User: The target is an EthD family reductase with this sequence: MVKLTVLYDQPADPAAFEKYYLETHIPEHGQQIPNVIKLEANKAVGDNPPFYRSADLYFENMASFQAALAHPIGQAAVADLDNFAKDRYKILITEMQPIKSLATVKA

The starting binder is a nanobody with this sequence: QLQLVESGGGLVQAGGSMRLSCAASGFLVILFMGWHRQAPGKQRELVAKIAGDYTEYDDSVKGRFTISRDNTKNTVYLQMNSLKVEDTAVYYCAADALTYLGPKTYWGQGTQVTVSS

The two are predicted to dock like this:
């Protein structure tokens, strides 16, 4: 499984960022990207976090991830980052390491 | 090492044909690839680009040039037919790739195409 993480720096105008992000970027772009198994839109907690928000997009494998971003819809979604977060985001691509035997008893 | 390696340029007579190729290596995600050209004293201009099944051409080359891609080799081609003296330029391969800081354009070193009358 491959994960695309977008890390958003503190926006200059958080209210404008939240409005565009939730009302435009996610519904018109993020939710339309092909091959996405799961999309998470995360908000940082605490004082002065190193990043304001993150988005995590999950793909079955590297091939499905590459196909998604080569598709015109994927390209438009990446291009849309500049409409609300220009020069204020970072991208990380990771391969997930399976972890066996997670605890089944809740604390 | 990220690399774009161009080949296929040279001298050709007007009305002739030429095929350019560009091999990409070391890229994690390529969003699209294409060809630009720069004639002496002019700005670099888009000639053609390809992403999946999508292609786009400058109006001056439509019907004469065809861009194609071999995904198994990560290679893009520009077939240039019915060449004109006005097509004389340095041709640059370009790849728009996803980086840690977002999309970035990478350029080949360029290959000279000279069309003689």
């Amino acid at each position: 499984m491959v994960k695309l993480t977008v890390l958003y720096d503190q926006p200059a105008d958080p209210a404008a960022f939240e409005k565009y992000y939730l009302e435009t970027h996610i519904p018109e772009h993020g939710q339309q990207i092909p091959n996405v198994i799961k999309l998470e839109a995360n908000k940082a907690v605490g004082d002065n976090p190193p990043f304001y928000r993150s988005a995590d997009l999950y793909f079955e494998n590297m091939a499905s991830f590459q196909a998604a971003l080569a598709h015109p819809i994927g390209q438009a979604a990446v291009a849309d980052l500049d409409n609300f977060a220009k020069d204020r985001y970072k991208i990380l691509i990771t391969e997930m390491q399976p972890i066996k035997s997670l605890a089944t008893v809740k604390a | 090492q990220l690399q774009l390696v161009e080949s296929g340029g040279g001298l050709v007579q007007a009305g002739g044909s030429m095929r350019l190729s560009c091999a990409a290596s070391g890229f994690l995600v390529i969003l699209f690839m294409g060809w630009h050209r720069q004639a002496p004293g002019k700005q670099r201009e888009l000639v053609a680009k390809i992403a999946g099944d999508y292609t786009e051409y400058d109006d001056s080359v439509k019907g004469r040039f065809t861009i194609s891609r071999d995904n198994t080799k990560n290679t893009v081609y520009l077939q240039m037919n019915s060449l004109k003296v006005e097509d004389t330029a340095v041709y640059y391969c370009a790849a728009d790739a996803l980086t840690y800081l977002g999309p970035k354009t990478y350029w080949g070193q360029g290959t000279q195409v000279t069309v003689s009358s």

How does it sit on the target?

Reply: In the binder's CDR1 loop, Val29 rests against target Phe65 and Ile93, and Leu31 against target Leu69. In CDR3, Leu98, Leu101 and Pro103 meet target Ile91, Lys90 and Val78 respectively, while Tyr100 forms a backbone-to-backbone hydrogen bond with target Ile91. Numbering runs sequentially along each chain, without an antibody scheme. Every structure, gain, loss and neutral effect here is a computational estimate, not a measurement.

User: Does binding rise with glycine in place of the binder's Thr99 and asparagine in place of Pro103?

Reply: No, predicted binding falls sharply. Thr99 grazes target Ile91 and Pro103 leans on target Val78 in the parent sequence, but this candidate has no reliable pose. Adding glycine while removing proline may leave the loop too flexible.

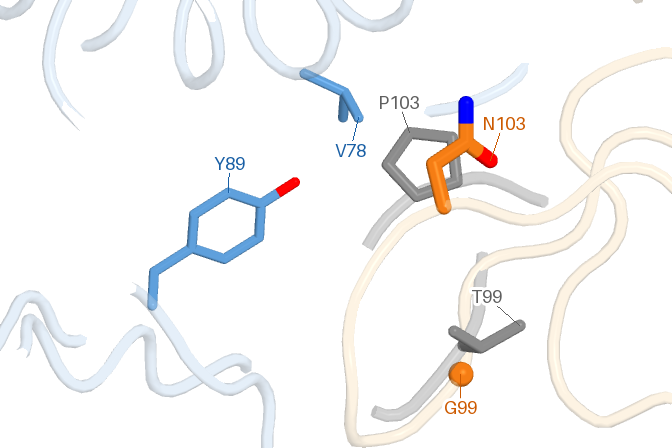
Asparagine in place of Pro103 and glycine in place of Thr99, with old side chains gray, new ones orange, and target Val78 and Tyr89 blue. In every panel, a dashed line is a polar contact in that particular model; the text counts only contacts that most of the models share.

User: Is the interaction likely to be reinforced by threonine in place of Val29 and phenylalanine in place of Leu98?

Reply: No, it is predicted to stay about as is. Phe98 reaches beyond target Ile91 to Leu4, Phe65, Leu69, Val78 and Ile93, while the more polar Thr29 keeps target Ile93 but loses Phe65. The effects may offset each other, and neither mutation is kept.

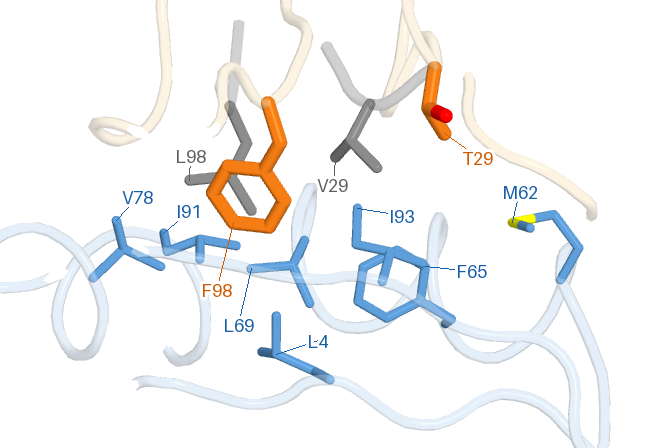
Phenylalanine in place of Leu98 and threonine in place of Val29, with target Phe65, Leu69, Ile91 and Ile93.

User: Does serine in place of Leu98, with phenylalanine in place of Tyr100, help or hurt?

Reply: It hurts predicted binding badly, leaving no dependable pose. Phenylalanine could still make Tyr100's backbone bond, so the likelier cause is small, polar serine replacing the leucine that covers target Ile91.

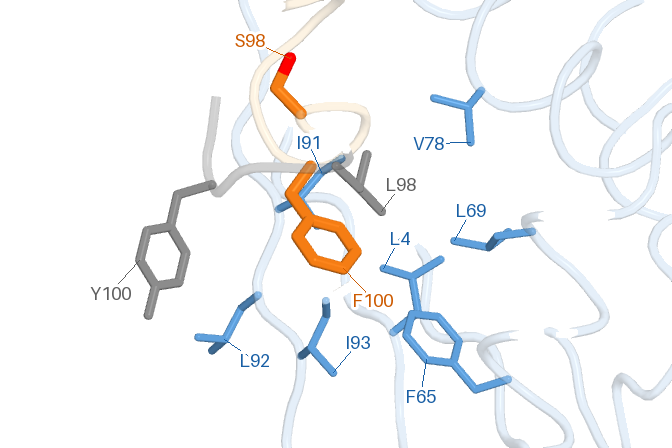
Phenylalanine in place of Tyr100 and serine in place of Leu98, overlaid on the parent pose near target Ile91, Leu92 and Ile93.

User: Is tyrosine in place of Phe32, with threonine in place of Gly102, an upgrade?

Reply: No, a large predicted downgrade, with no convincing placement. In the parent sequence, Phe32 only brushes target Gln75, and Gly102 skims target Tyr89 and Ile91. Branched threonine may distort the loop, though the added hydroxyl at 32 could also matter.

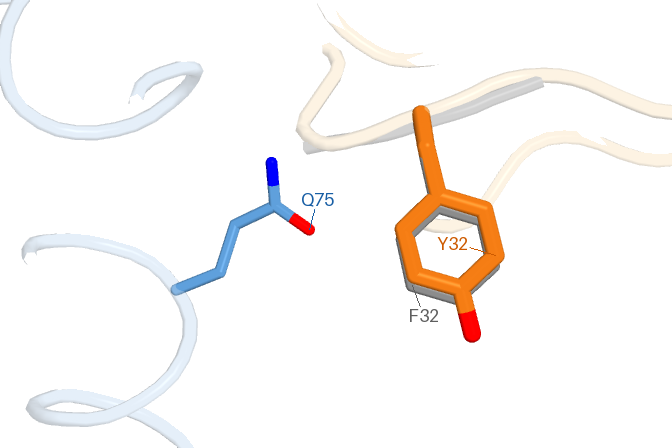
Tyrosine in place of Phe32, overlaid on the parent pose beside target Gln75.

User: Can valine in place of Leu28 and isoleucine in place of Tyr100 be regarded as beneficial?

Reply: No, the pair is computed to be inconsequential. Val28 gives up a faint touch on target Ile93. Ile100 retains the backbone bond to target Ile91 and adds contact with Lys90, suggesting that this position can do without a ring.

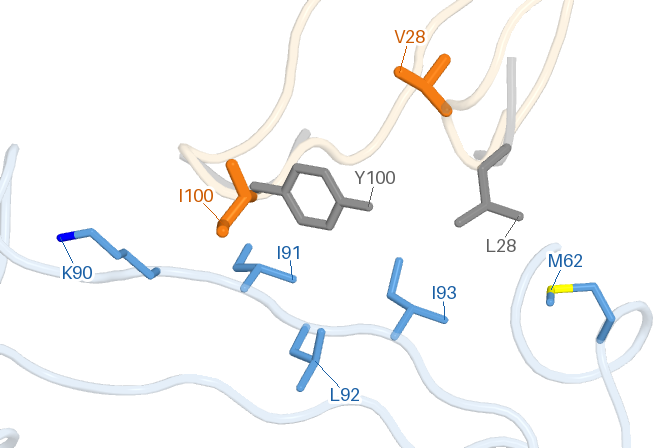
Isoleucine in place of Tyr100 and valine in place of Leu28, with target Lys90, Ile91 and Ile93.

User: Does binding rise with glutamate in place of Asp53 and valine in place of Ala97?

Reply: No, predicted binding stays flat. Neither position holds a steady contact with the target before or after, which may explain the indifference. The starting design remains the parent sequence.

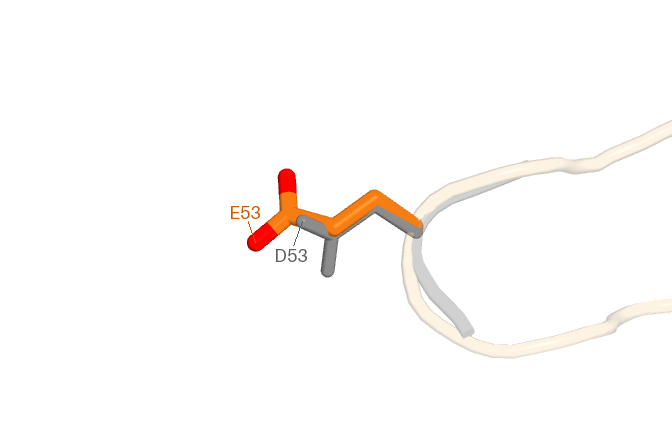
Glutamate in place of Asp53, with the old binder overlaid on the new pose and no target residue close enough to draw.

User: Is the interaction likely to be reinforced by asparagine in place of Leu98 and alanine in place of Gly102?

Reply: No, it is expected to be severely undermined, and no trustworthy pose emerges. Polar asparagine seems a poor substitute for leucine against target Ile91, and even a methyl group may crowd binder position 102.

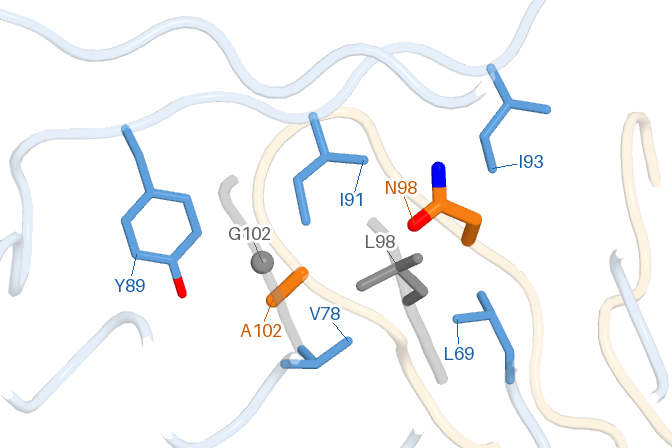
Asparagine in place of Leu98 and alanine in place of Gly102, with target Leu69, Tyr89 and Ile91.

User: Does aspartate in place of Leu28, with alanine in place of Val29, help or hurt?

Reply: It helps predicted binding, and this candidate becomes the parent sequence. Position 28 trades a light touch on target Ile93 for equally light ones on Met62 and Gln66. Ala29 keeps target Phe65 but loses Ile93, while binder Leu98 gains target Leu69. A polar residue may suit the scarcely engaged position 28, but the contacts do not clearly explain the gain.

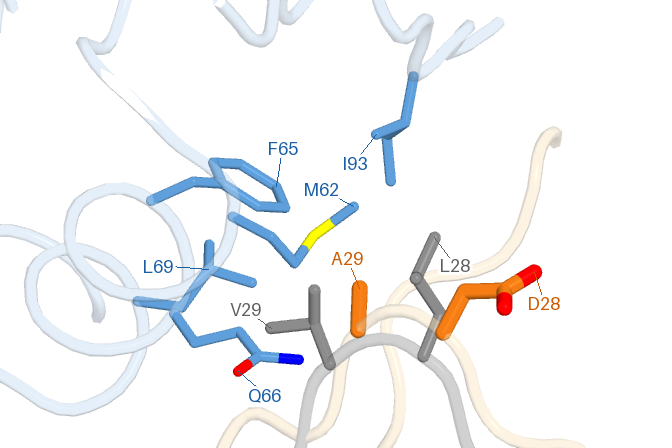
Alanine in place of Val29 and aspartate in place of Leu28, with target Met62, Phe65, Gln66 and Ile93.

User: Is valine in place of Leu98, with serine in place of Gly102, an upgrade?

Reply: No, a steep predicted downgrade, without a reliable pose. Valine is hydrophobic but may be too short to span target Leu69 and Ile91 as Leu98 does. Losing glycine beside target Tyr89 could equally be responsible.

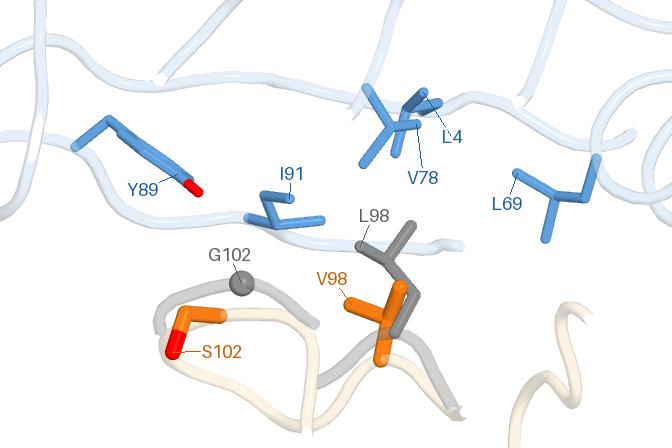
Valine in place of Leu98 and serine in place of Gly102, overlaid on the parent pose near target Leu69, Tyr89 and Ile91.

User: Can glutamine in place of Ala51 and tyrosine in place of Leu98 be regarded as beneficial?

Reply: No, they are predicted to be highly detrimental, and the binder's placement becomes uncertain. Glutamine may not fit where Ala51 meets target Ala70. Phenylalanine is tolerated at 98 in an earlier candidate, so any trouble from tyrosine may come from burying its hydroxyl near target Leu69 and Ile91.

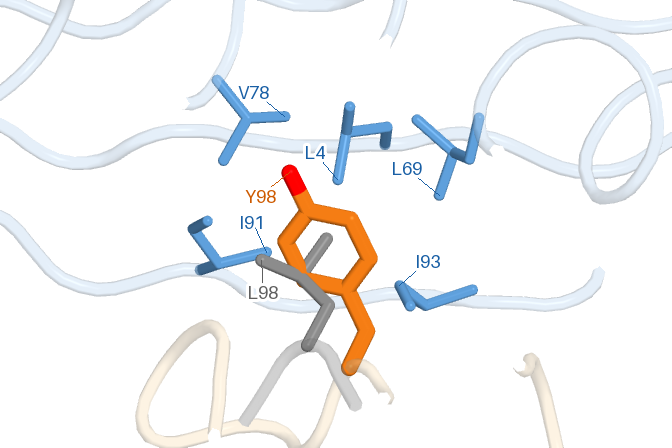
Tyrosine in place of Leu98, with target Leu4, Leu69, Val78, Ile91 and Ile93.

User: Does binding rise with tryptophan in place of Phe32 and phenylalanine in place of Tyr100?

Reply: No, modelled binding stays level. Trp32 only brushes target Gln75, as Phe32 does. Phe100 preserves the backbone bond to target Ile91 and adds packing against Lys90 and Leu92, yet the pair brings no net gain and is not kept.

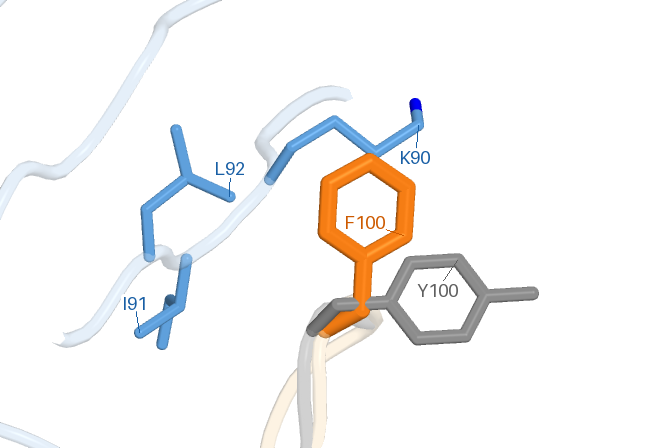
Phenylalanine in place of Tyr100, with target Lys90, Ile91 and Leu92.

User: Is the interaction likely to be reinforced by tyrosine in place of Ala29 and asparagine in place of Tyr100?

Reply: No, it is predicted to be undermined. Tyr29 extends from target Phe65 to Met62 and Ile93, and Asn100 supplements the backbone pairing with another hydrogen bond to target Ile91. However, binder Leu31 loses its backbone bond to target Gln75, and binder Leu101 leaves target Lys90. Those losses may outweigh the additions.

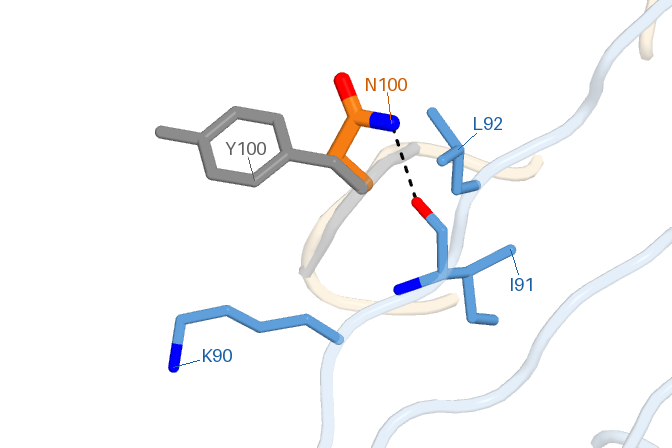
Asparagine in place of Tyr100, with target Lys90, Ile91 and Leu92.

User: Does alanine in place of Asp96, with phenylalanine in place of Tyr100, help or hurt?

Reply: It helps in the predictions, and both mutations enter the parent sequence. Phe100 again adds target Lys90 and Leu92 to its backbone bond, while position 96 has no steady target contact either way. The pose shifts: binder Ile30 gains a backbone hydrogen bond to target Gln66, and binder Leu31 and Phe32 settle against target Phe65 and Ala70 respectively. Binder Ala29 and Ala51 lose their packing on those two residues, and Leu31's bond to target Gln75 goes. Since Phe100 brings no gain alongside Trp32, removing the charge at 96 may contribute, though no candidate isolates it.

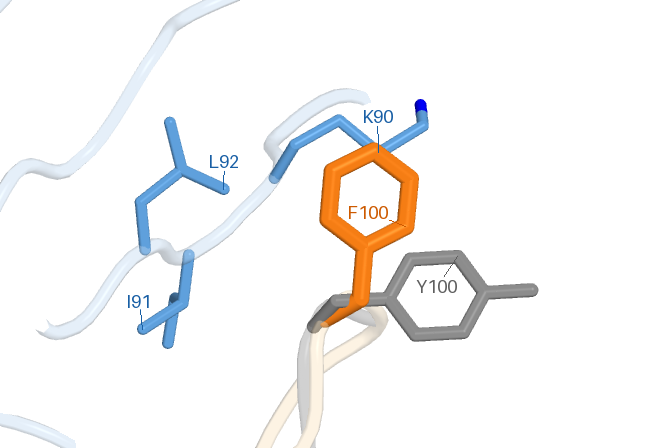
Phenylalanine in place of Tyr100, beside target Lys90, Ile91 and Leu92.

User: Is glycine in place of Asp28, with phenylalanine in place of Ala29, an upgrade?

Reply: Yes, a predicted upgrade, and it becomes the parent sequence. In the shifted pose, neither Asp28 nor Ala29 steadily touches the target. Gly28 still does not, but Phe29 reaches target Met62, Phe65 and Ile93. Its nonpolar ring plausibly suits that hydrophobic patch, and glycine may help the loop position it. Tyr29 reaches the same residues in a less favored candidate, so context probably matters.

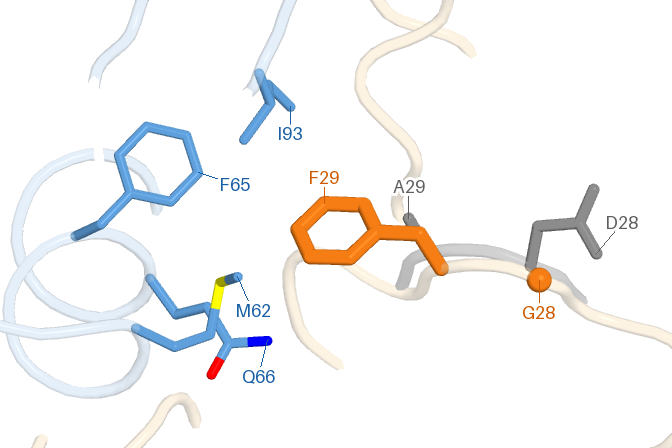
Phenylalanine in place of Ala29 and glycine in place of Asp28, with target Met62, Phe65, Gln66 and Ile93.

User: Can aspartate in place of Gly52 and valine in place of Leu101 be regarded as beneficial?

Reply: No, they are computed to be strongly detrimental. Gly52 skims target Ala63 and Gln66, whereas Asp52 presses on Ala70. Val101 keeps target Lys90. Despite some new contacts elsewhere, binder Leu31 loses target Phe65 and Gln66, and binder Phe32 loses target Ala70. A charged side chain against the helix may displace CDR1.

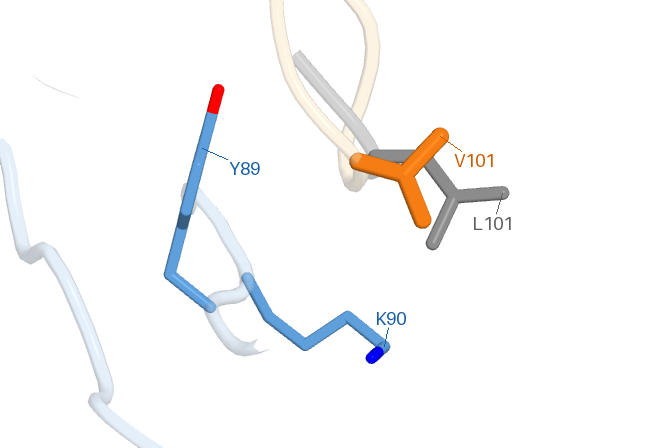
Valine in place of Leu101, with target Tyr89 and Lys90.

User: Does binding rise with arginine in place of Lys49 and phenylalanine in place of Gly102?

Reply: No, predicted binding falls a long way. Lys49 hydrogen-bonds to the backbone of target Ala70, whereas Arg49 merely rests there. Phe102 leans on target Tyr89, which glycine only grazes, but the backbone bond with target Ile91 passes from binder Phe100 to Leu101. That suggests CDR3 slips along the strand to accommodate the ring.

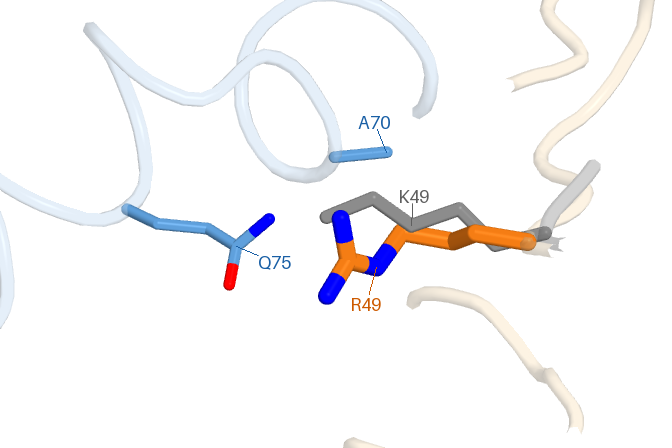
Arginine in place of Lys49, with target Ala70 and Gln75.

User: Is the interaction likely to be reinforced by valine in place of Tyr54 and phenylalanine in place of Leu101?

Reply: No, it is expected to be greatly undermined. Tyr54 lies across target Ala67, Ala70 and His71, while the smaller Val54 meets only Pro72. Binder Ile30 loses its bond to target Gln66, and binder Leu31 leaves target Phe65 and Gln66. Phe101 retains target Lys90, so the missing tyrosine ring seems the likelier cause.

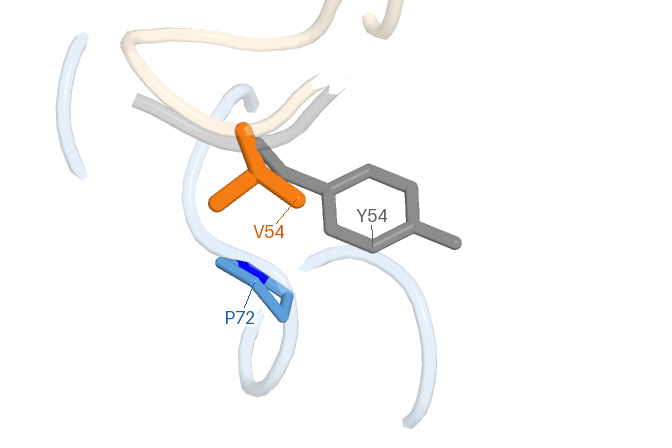
Valine in place of Tyr54 near target Pro72, with the old binder overlaid on the new pose.

User: Does aspartate in place of Tyr54, with valine in place of Phe100, help or hurt?

Reply: It hurts predicted binding greatly. Asp54 likewise exchanges tyrosine's broad contact for target Pro72, and the same CDR1 contacts disappear. Val100 keeps the backbone bond to target Ile91 but loses Lys90. The repeated pattern suggests that Tyr54 helps seat the binder on the helix.

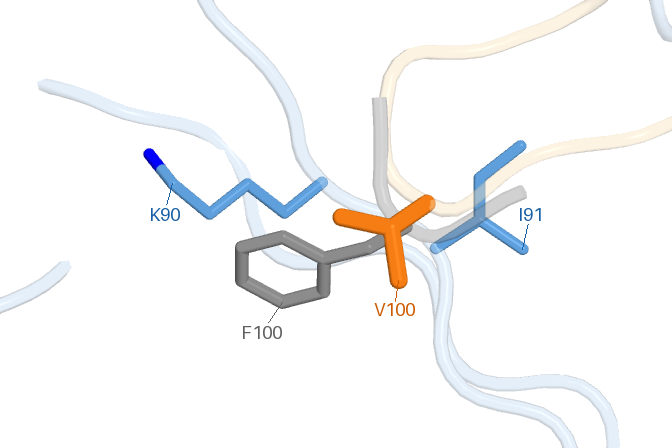
Valine in place of Phe100, with target Lys90 and Ile91.

User: Is phenylalanine in place of Leu31, with serine in place of Gly102, an upgrade?

Reply: No, a major predicted downgrade. Phe31 keeps target Phe65 and Leu69 and trades Gln66 for Ile93, while Ser102 has no lasting contact. The backbone bond to target Ile91 again moves from binder Phe100 to Leu101, and binder Pro103 loses target Val78. This recurring slip suggests that glycine keeps the loop aligned.

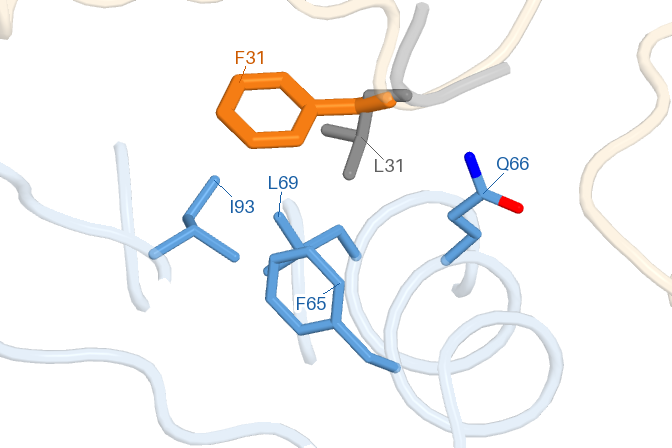
Phenylalanine in place of Leu31, with target Phe65, Gln66, Leu69 and Ile93.

User: Which candidate is best overall?

Reply: The one carrying Gly28, Phe29, Ala96 and Phe100. It is predicted to be far better than the start and has a confidently modelled interface. Its sequence is: QLQLVESGGGLVQAGGSMRLSCAASGFGFILFMGWHRQAPGKQRELVAKIAGDYTEYDDSVKGRFTISRDNTKNTVYLQMNSLKVEDTAVYYCAAAALTFLGPKTYWGQGTQVTVSS

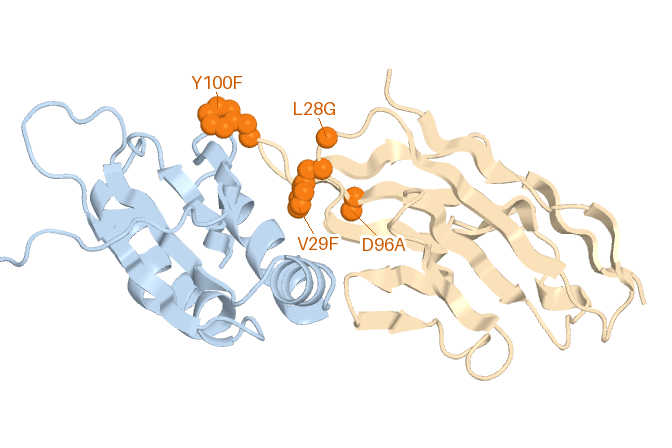
The whole final complex, with the target pale blue, the binder pale orange, and side chains that differ from the start as orange spheres.

User: What does this target want from a binder?

Reply: The predictions favor hydrophobic coverage of its helices and adjoining strand, supported by hydrogen bonds involving the backbone. Because the mutations come in pairs, preferences at single positions are inferences.

In CDR1, they favor phenylalanine at 29 against target Met62, Phe65 and Ile93, Ile30's backbone bond to target Gln66, leucine at 31 against target Phe65 and Leu69, and an aromatic ring at 32 near target Ala70 and Gln75. In CDR2, they favor Lys49 bonding to target Ala70, small residues at 51 and 52, and Tyr54 across target Ala67, Ala70 and His71.

In CDR3, they favor alanine at 96, leucine or phenylalanine at 98 against target Ile91, and a sizeable hydrophobic residue at 100, with phenylalanine in the best candidate, whose backbone pairs with that same isoleucine. Binder Leu101 and Pro103 cover target Lys90 and Val78.

They disfavor candidates with a polar or shortened side chain at 98, a small replacement for Tyr54, any tested replacement for Gly102, or the joint loss of Thr99 and Pro103. New contacts appear to be worth little when they pull CDR1 off the helix or shift CDR3 along the strand.